# Mutating a nanobody against a ubiquitin-like domain

The target was a ubiquitin-like domain-containing protein from Cyprinodontiformes: MGRIYQVVVLVTGLDGQKITIDLCDNEKDMQRITVLELKQKIVGRIPGIPAGRTISDMKLIFGNKRLEADDTRLCEYGVIHKSSIHMVISLDGGPSL

The starting binder was this nanobody: QVQLQESGGGLVQPGGSLRLSCAASGDVDSIVIVGWYRQSPGKQRELVATIDMFGDTFHVYSVKGRFTISRENAKNAWYLQMNSLKPEDTGVYYCHAYDMDGAQSWGQGTQVTVSS

The site was a group of target strands carrying Leu10, Ile61, His86 and Val88, bordered by loops containing Arg66 and Leu91. The nanobody's CDR1 lay on His86, CDR2 stretched from Ile61 and Arg66 to Leu91, and CDR3 met Leu10 and His86. Residues are numbered sequentially along each chain, not by an antibody scheme.

All structures and outcomes here were computed, not measured. Each mutant was compared with the reference, the best design up to that point.

## Phe58 to Gln, His59 to Ile and Gln104 to Glu

Swapped into the starting design, Phe58 to Gln, His59 to Ile and Gln104 to Glu boosted predicted binding. In CDR2, Phe58 had rested on target residues Ile89, Ser90 and Leu91. Gln58 traded Ile89 for Val88 and hydrogen-bonded to the Leu91 backbone, which an aromatic ring cannot do. Ile59 and Glu104 only grazed the target, so that bond was a plausible, though unisolated, source of the gain. This mutant became the reference.

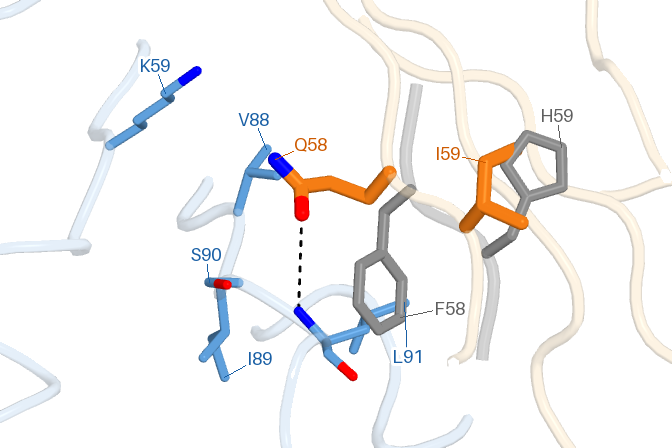
Phe58 to Gln and His59 to Ile are shown near target Val88, Ser90 and Leu91, with old side chains gray, new ones orange and target residues blue. Dashes in these pictures mark polar contacts in a single prediction; the discussion ignores those that don't recur across predictions.

## Gly102 to Ile

With Gly102 to Ile in CDR3, predicted affinity held steady. Glycine had scarcely reached the target, whereas isoleucine packed against its Leu10, Lys18 and Ser84 and made a backbone hydrogen bond to Lys18. Binder Arg45, however, lost its salt bridge to target Asp15, perhaps offsetting the gain. The reference stayed.

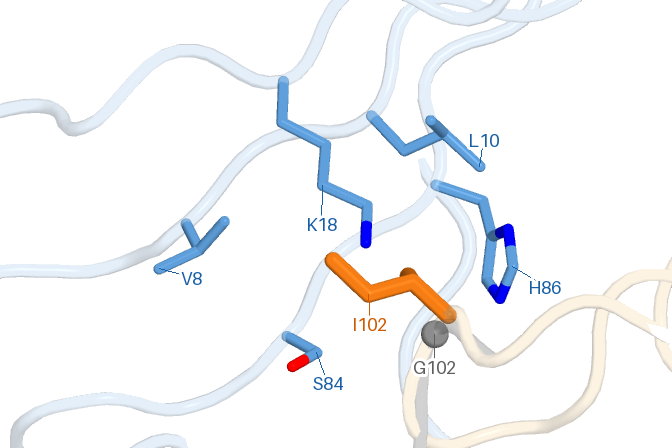
Gly102 to Ile is shown with target Leu10, Lys18 and Ser84.

## Tyr98 to Ser

When Tyr98 to Ser was applied, modelled binding strengthened. This CDR3 tyrosine had leaned on target Leu10 and His86; serine kept only His86 but hydrogen-bonded to it. Binder Asp101 and Gly102 also gained backbone hydrogen bonds to target Ser84 and Lys18, suggesting that removing the ring let the loop settle against the strands. Ser98 was carried forward.

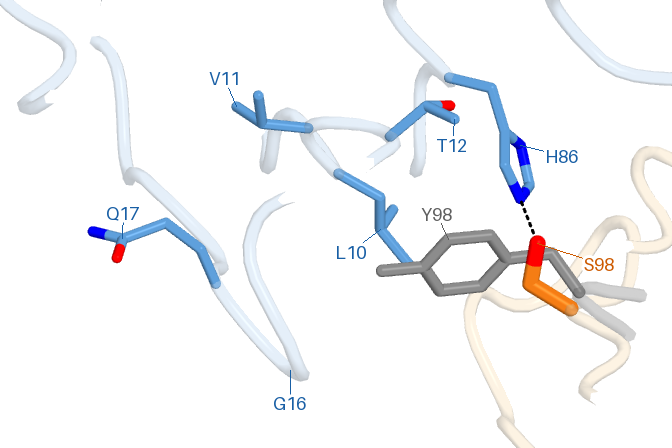
Tyr98 to Ser is shown with target Leu10 and His86.

## Asp52 to Trp, Phe54 to Tyr and Gly102 to Tyr

Introduced together, Asp52 to Trp, Phe54 to Tyr and Gly102 to Tyr severely impaired predicted binding. No reliable complex emerged, so the new contacts were unknown. In the reference, CDR2's Asp52 had formed a salt bridge with target Lys59, and Phe54 had covered target Ile61 and Asn64 through Arg66. Lost charge or added bulk could have been responsible.

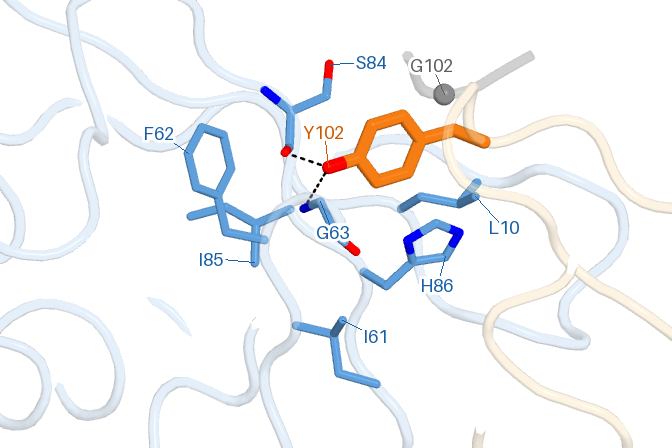
Gly102 to Tyr is shown with target Leu10, Ser84 and His86.

## Asp101 to Glu

For a binder carrying Asp101 to Glu, affinity was expected to stay level. Both residues reached target Ser84 through a backbone hydrogen bond, which need not depend on side-chain length. Asp101 was kept.

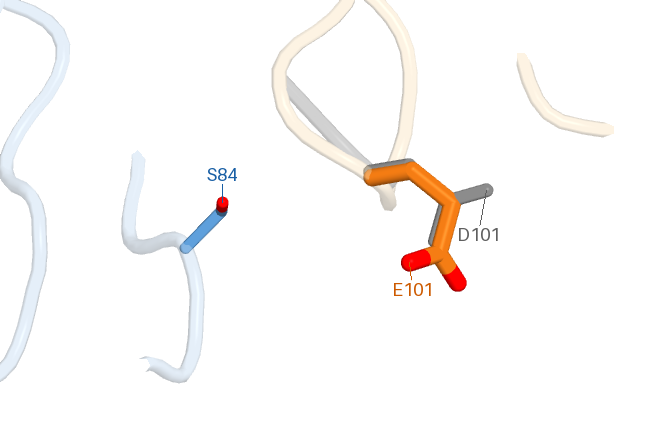
Asp101 to Glu is shown with target Ser84.

## Val32 to His, Asp52 to Tyr and Gly102 to Ala

Once Val32 to His, Asp52 to Tyr and Gly102 to Ala were applied, predicted binding weakened sharply. The complex could not be modelled with confidence. CDR1's Val32 had packed against target Ile61 and His86, where a larger, polar ring might fit poorly. Asp52's salt bridge was again removed, but neither explanation was tested alone.

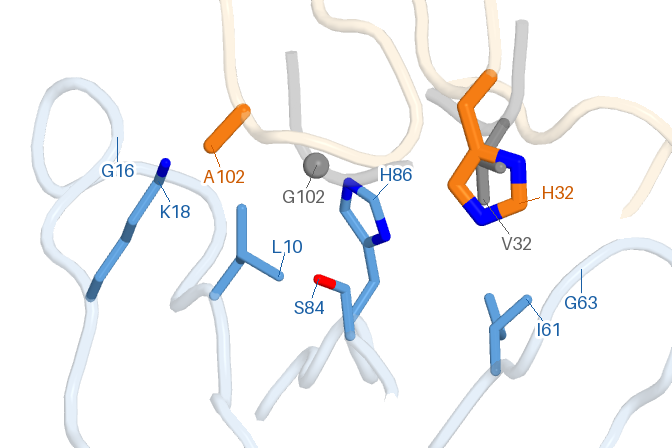
Val32 to His and Gly102 to Ala are shown with target Lys18, Ile61 and His86.

## Asp99 to Ser

Placed in the reference, Asp99 to Ser did not appreciably alter computed binding. The backbone hydrogen bond from this CDR3 position to target His86 survived, so the acidic group appeared dispensable. Binder Ser98 stopped packing on His86 at no evident cost. The mutation was not adopted.

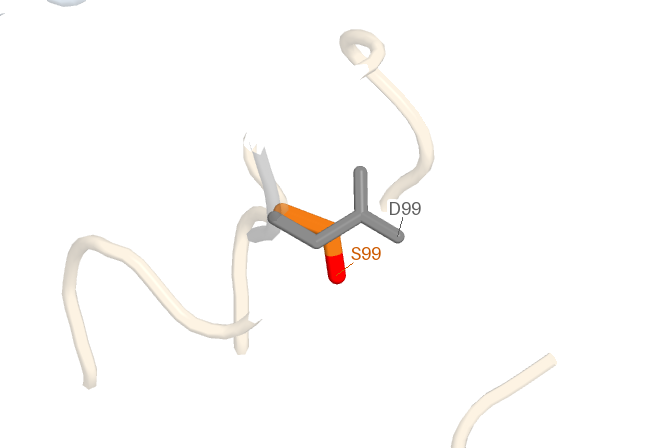
Asp99 to Ser is shown, with no target residue near enough to draw.

## Asp56 to Trp and Met100 to Asn

With Asp56 to Trp and Met100 to Asn, predicted affinity fell steeply. CDR2's Asp56 had formed salt bridges with target Lys59 and Arg66; tryptophan touched both but could not balance their charge. In CDR3, Asn100 kept target Gly63 but lost Asn64, and binder Gly102 lost its bond to target Lys18. The missing salt bridges were a likely contributor.

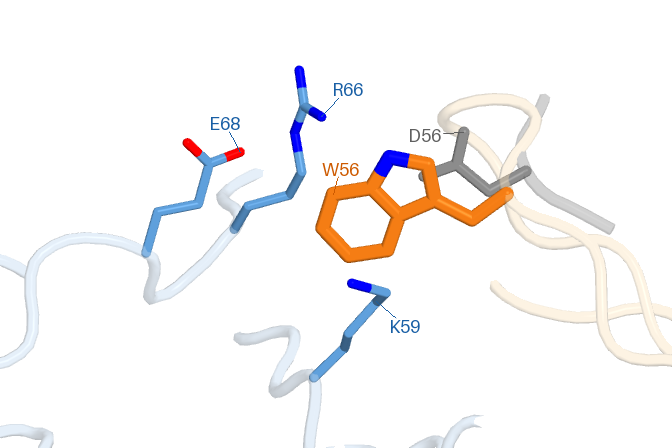
Asp56 to Trp is shown with target Lys59, Arg66 and Glu68.

## Thr50 to Phe

When Thr50 to Phe was applied, modelled binding persisted essentially unchanged. This CDR2 threonine had only brushed target Thr12. The ring reached both Thr12 and Val88, but binder Gln58 lost Val88, so one contact may simply have replaced another. Thr50 remained.

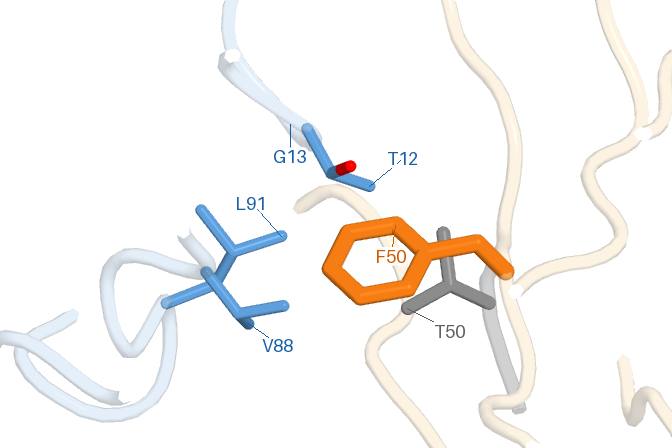
Thr50 to Phe is shown with target Thr12 and Val88.

## Phe54 to Met and Asp101 to Gln

Swapped in, Phe54 to Met and Asp101 to Gln greatly impaired predicted binding. Met54 retained target Arg66 but gave up Ile61, Asn64 and Lys65, and binder Met100 also lost Asn64. Gln101 preserved the backbone bond to target Ser84. Suspicion therefore fell on position 54, where a flexible chain seemed a poor substitute for a broad, flat ring.

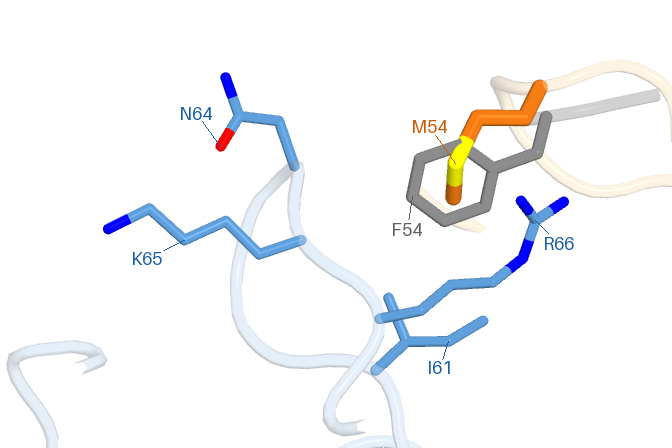
Phe54 to Met is shown with target Ile61, Asn64, Lys65 and Arg66.

## Ile33 to His

For a binder carrying Ile33 to His, affinity was predicted to drop substantially. This CDR1 isoleucine had packed against target His86. Histidine met target Thr12 instead, and binder Ser98 also lost its packing on His86. As a lone mutation, it suggested that His86 favored a branched, nonpolar partner here.

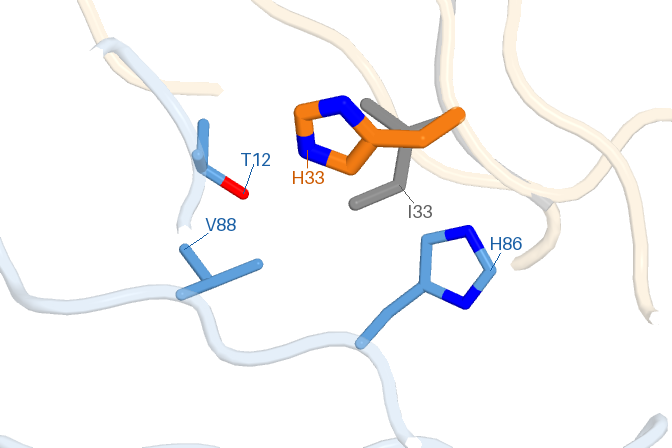
Ile33 to His is shown with target Thr12, His86 and Val88.

## Met53 to Ile, Asp56 to Asn and Ser98 to Trp

When Met53 to Ile, Asp56 to Asn and Ser98 to Trp were applied, computed binding weakened drastically. No dependable binding arrangement was found. The mutant altered CDR2's contact with target Asn64, neutralized the partner of target Lys59 and Arg66, and restored bulk beside target His86. Their separate effects could not be resolved.

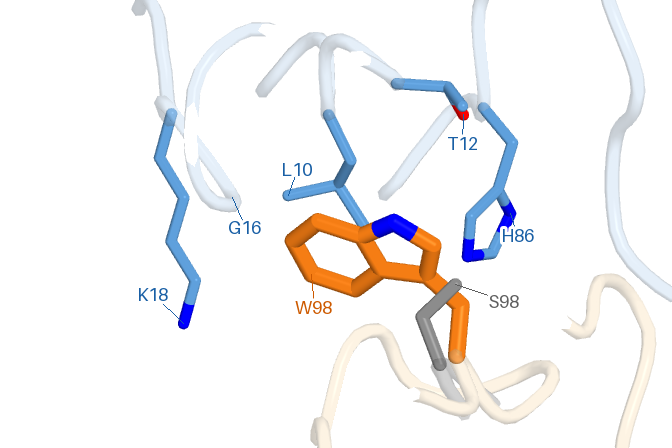
Ser98 to Trp is shown with target Leu10, Lys18 and His86.

## Ile59 to His

Introduced into the reference, Ile59 to His left predicted binding much as it was. Either residue only skimmed target Leu91, although binder Tyr61 now reached target Pro95. This reversal suggested that the first mutant's gain had come from position 58 or 104. Ile59 stayed.

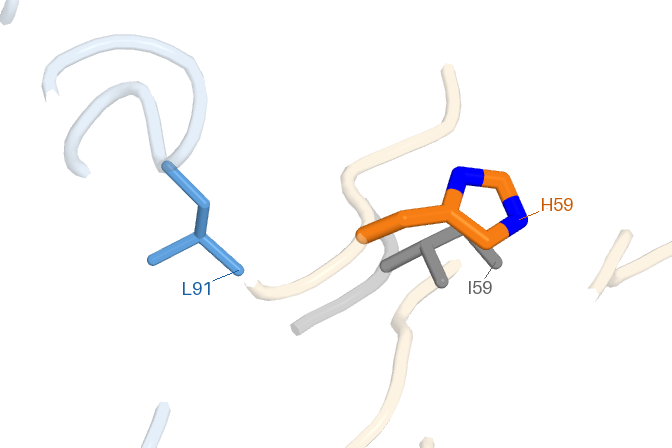
Ile59 to His is shown with target Leu91.

## Ile33 to Gln and Met53 to Gln

With Ile33 to Gln and Met53 to Gln, expected affinity fell a long way. Gln33 hydrogen-bonded to target Thr12 and Gln53 to the backbone of target Gly63, but their packing on His86 and Asn64 disappeared. Polar groups must give up water to form such bonds, which apparently did not repay the lost packing.

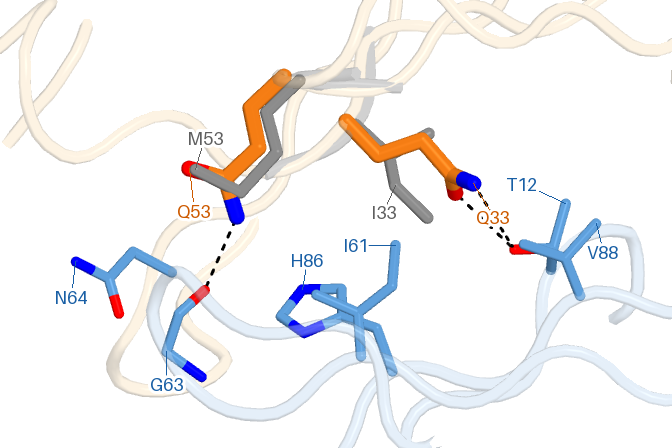
Met53 to Gln and Ile33 to Gln are shown with target Thr12, Gly63, Asn64 and His86.

## Thr50 to Ile, Ser98 to Thr and Glu104 to Arg

Once Thr50 to Ile, Ser98 to Thr and Glu104 to Arg were applied, modelled binding weakened. Ile50 gained packing on target Thr12, and Arg104 bonded to the backbone of target Gly16. However, Thr98 lost the hydrogen bond to target His86, and the binder's links to target Asp15 and Ser84 disappeared. These losses seemed to outweigh the additions.

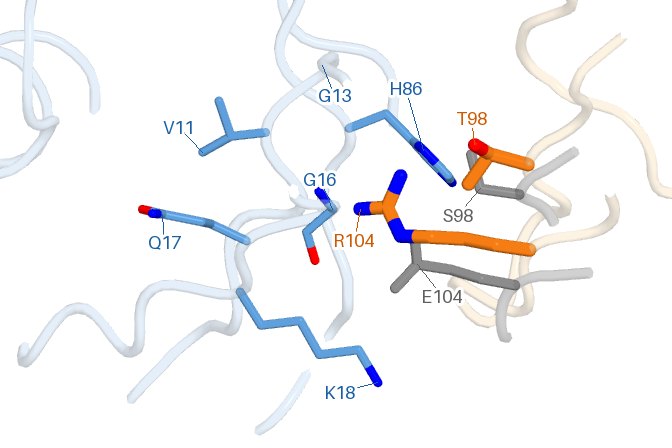
Glu104 to Arg and Ser98 to Thr are shown with target Gly16, Lys18 and His86.

## Gln58 to Leu, Ser98 to Thr and Met100 to Leu

Swapped in together, Gln58 to Leu, Ser98 to Thr and Met100 to Leu strongly impaired predicted binding. Leu58 could not hydrogen-bond to target Leu91, and Leu100 lost target Asn64. Thr98 kept its bond to target His86 this time, but CDR3's backbone bonds to target Ser84 and Lys18 vanished. Any of the three mutations might have contributed.

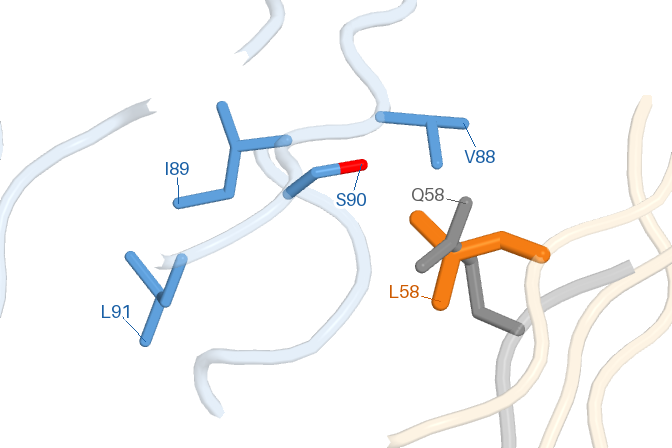
Gln58 to Leu is shown with target Val88, Ser90 and Leu91.

## Ile59 to Tyr

For a binder carrying Ile59 to Tyr, affinity was predicted to hold steady. Like isoleucine and histidine, tyrosine made only glancing contact with target Leu91, as expected at the margin of an interface. The reference was retained.

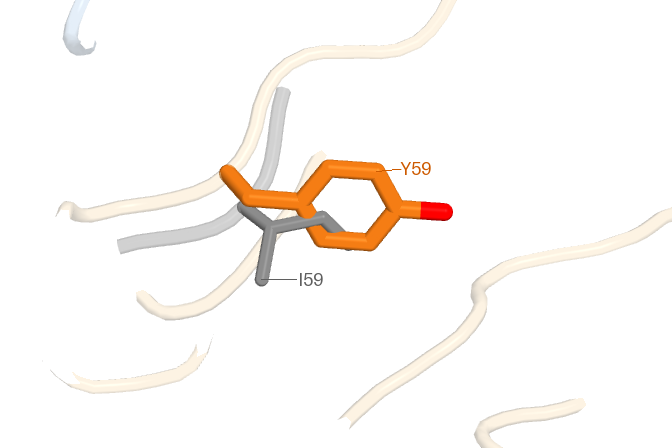
Ile59 to Tyr is shown, with no target residue within drawing range.

## Met53 to Leu and Gly102 to Ile

When Met53 to Leu and Gly102 to Ile were applied, computed binding strengthened. Leu53 preserved the packing on target Asn64. Ile102 kept the backbone bond to target Lys18 and added packing against Val8, Leu10, Lys18, Ser84 and His86, although binder Asp101 lost its bond to Ser84. Ile102 had earlier been neutral alongside Tyr98, so Ser98 may have made room for it, but Leu53 could also have helped. This mutant became the reference.

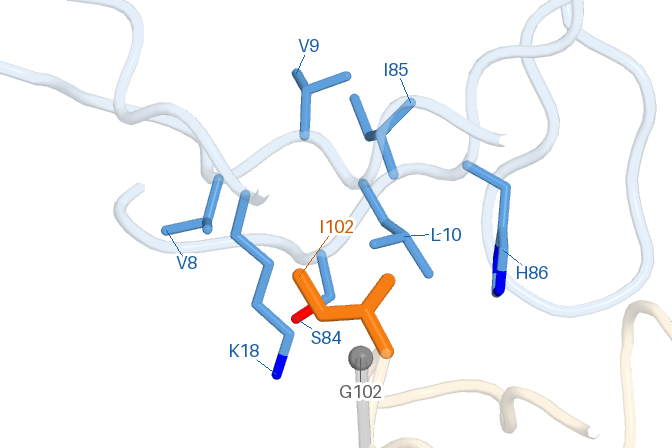
Gly102 to Ile is shown with target Val8, Leu10, Lys18, Ser84 and His86.

## Ile102 to Phe

Swapped into the reference, Ile102 to Phe heavily impaired predicted binding. The ring extended its reach to target Val9 and Ile85, but the backbone bond to Lys18 was lost, as was packing by binder Ser98 and Glu104. The larger side chain probably displaced CDR3 despite touching more of the target. Ile102 was kept.

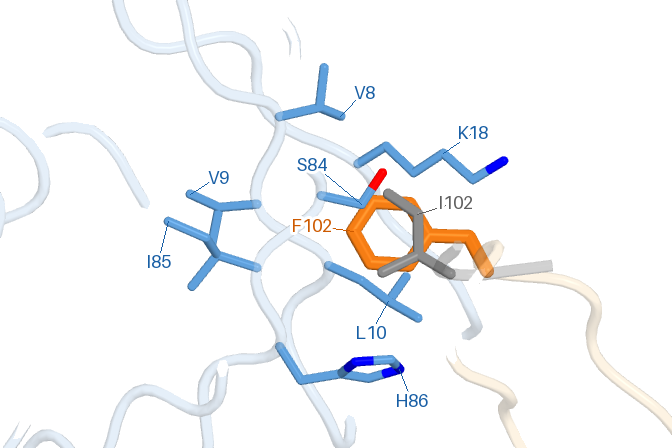
Ile102 to Phe is shown with target Val9, Leu10, Lys18 and Ile85.

## What the predictions favored

The best design carried Met53 to Leu, Phe58 to Gln, His59 to Ile, Tyr98 to Ser, Gly102 to Ile and Gln104 to Glu. Its interface was modelled confidently, and it was predicted to bind far better than the start.

Its sequence was: QVQLQESGGGLVQPGGSLRLSCAASGDVDSIVIVGWYRQSPGKQRELVATIDLFGDTQIVYSVKGRFTISRENAKNAWYLQMNSLKPEDTGVYYCHASDMDIAESWGQGTQVTVSS

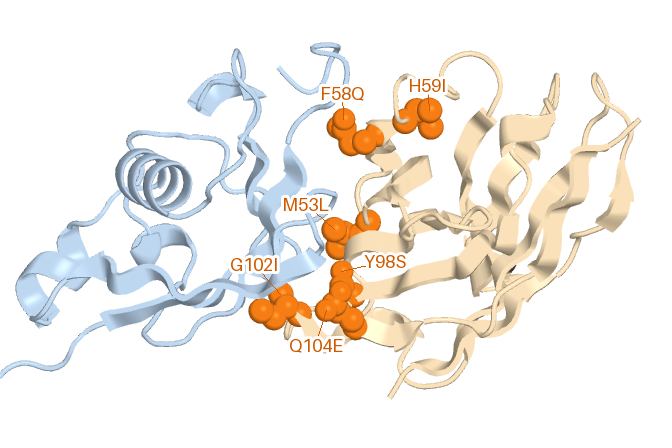
The final complex is shown with the target pale blue, the binder pale orange and side chains that differ from the start as orange spheres.

Around target His86, the predictions favored compact nonpolar side chains at binder positions 32 and 33, and a small hydrogen-bonding serine at 98. With that serine present, isoleucine at 102 suited the Val8 and Leu10 patch while preserving the backbone bond to Lys18.

In CDR2, they favored Asp52 and Asp56 opposite target Lys59 and Arg66, Phe54 across target Ile61, leucine or methionine at 53, and Gln58 beside the target's Leu91 backbone. These preferences came from combined mutations and were less certain. Binder positions 50, 59, 99 and 101 tolerated the single mutations tried.

The changes to avoid, on these predictions, were polar residues at 33, aromatic bulk at 98 or 102, and removal of the CDR2 acids or the ring at 54.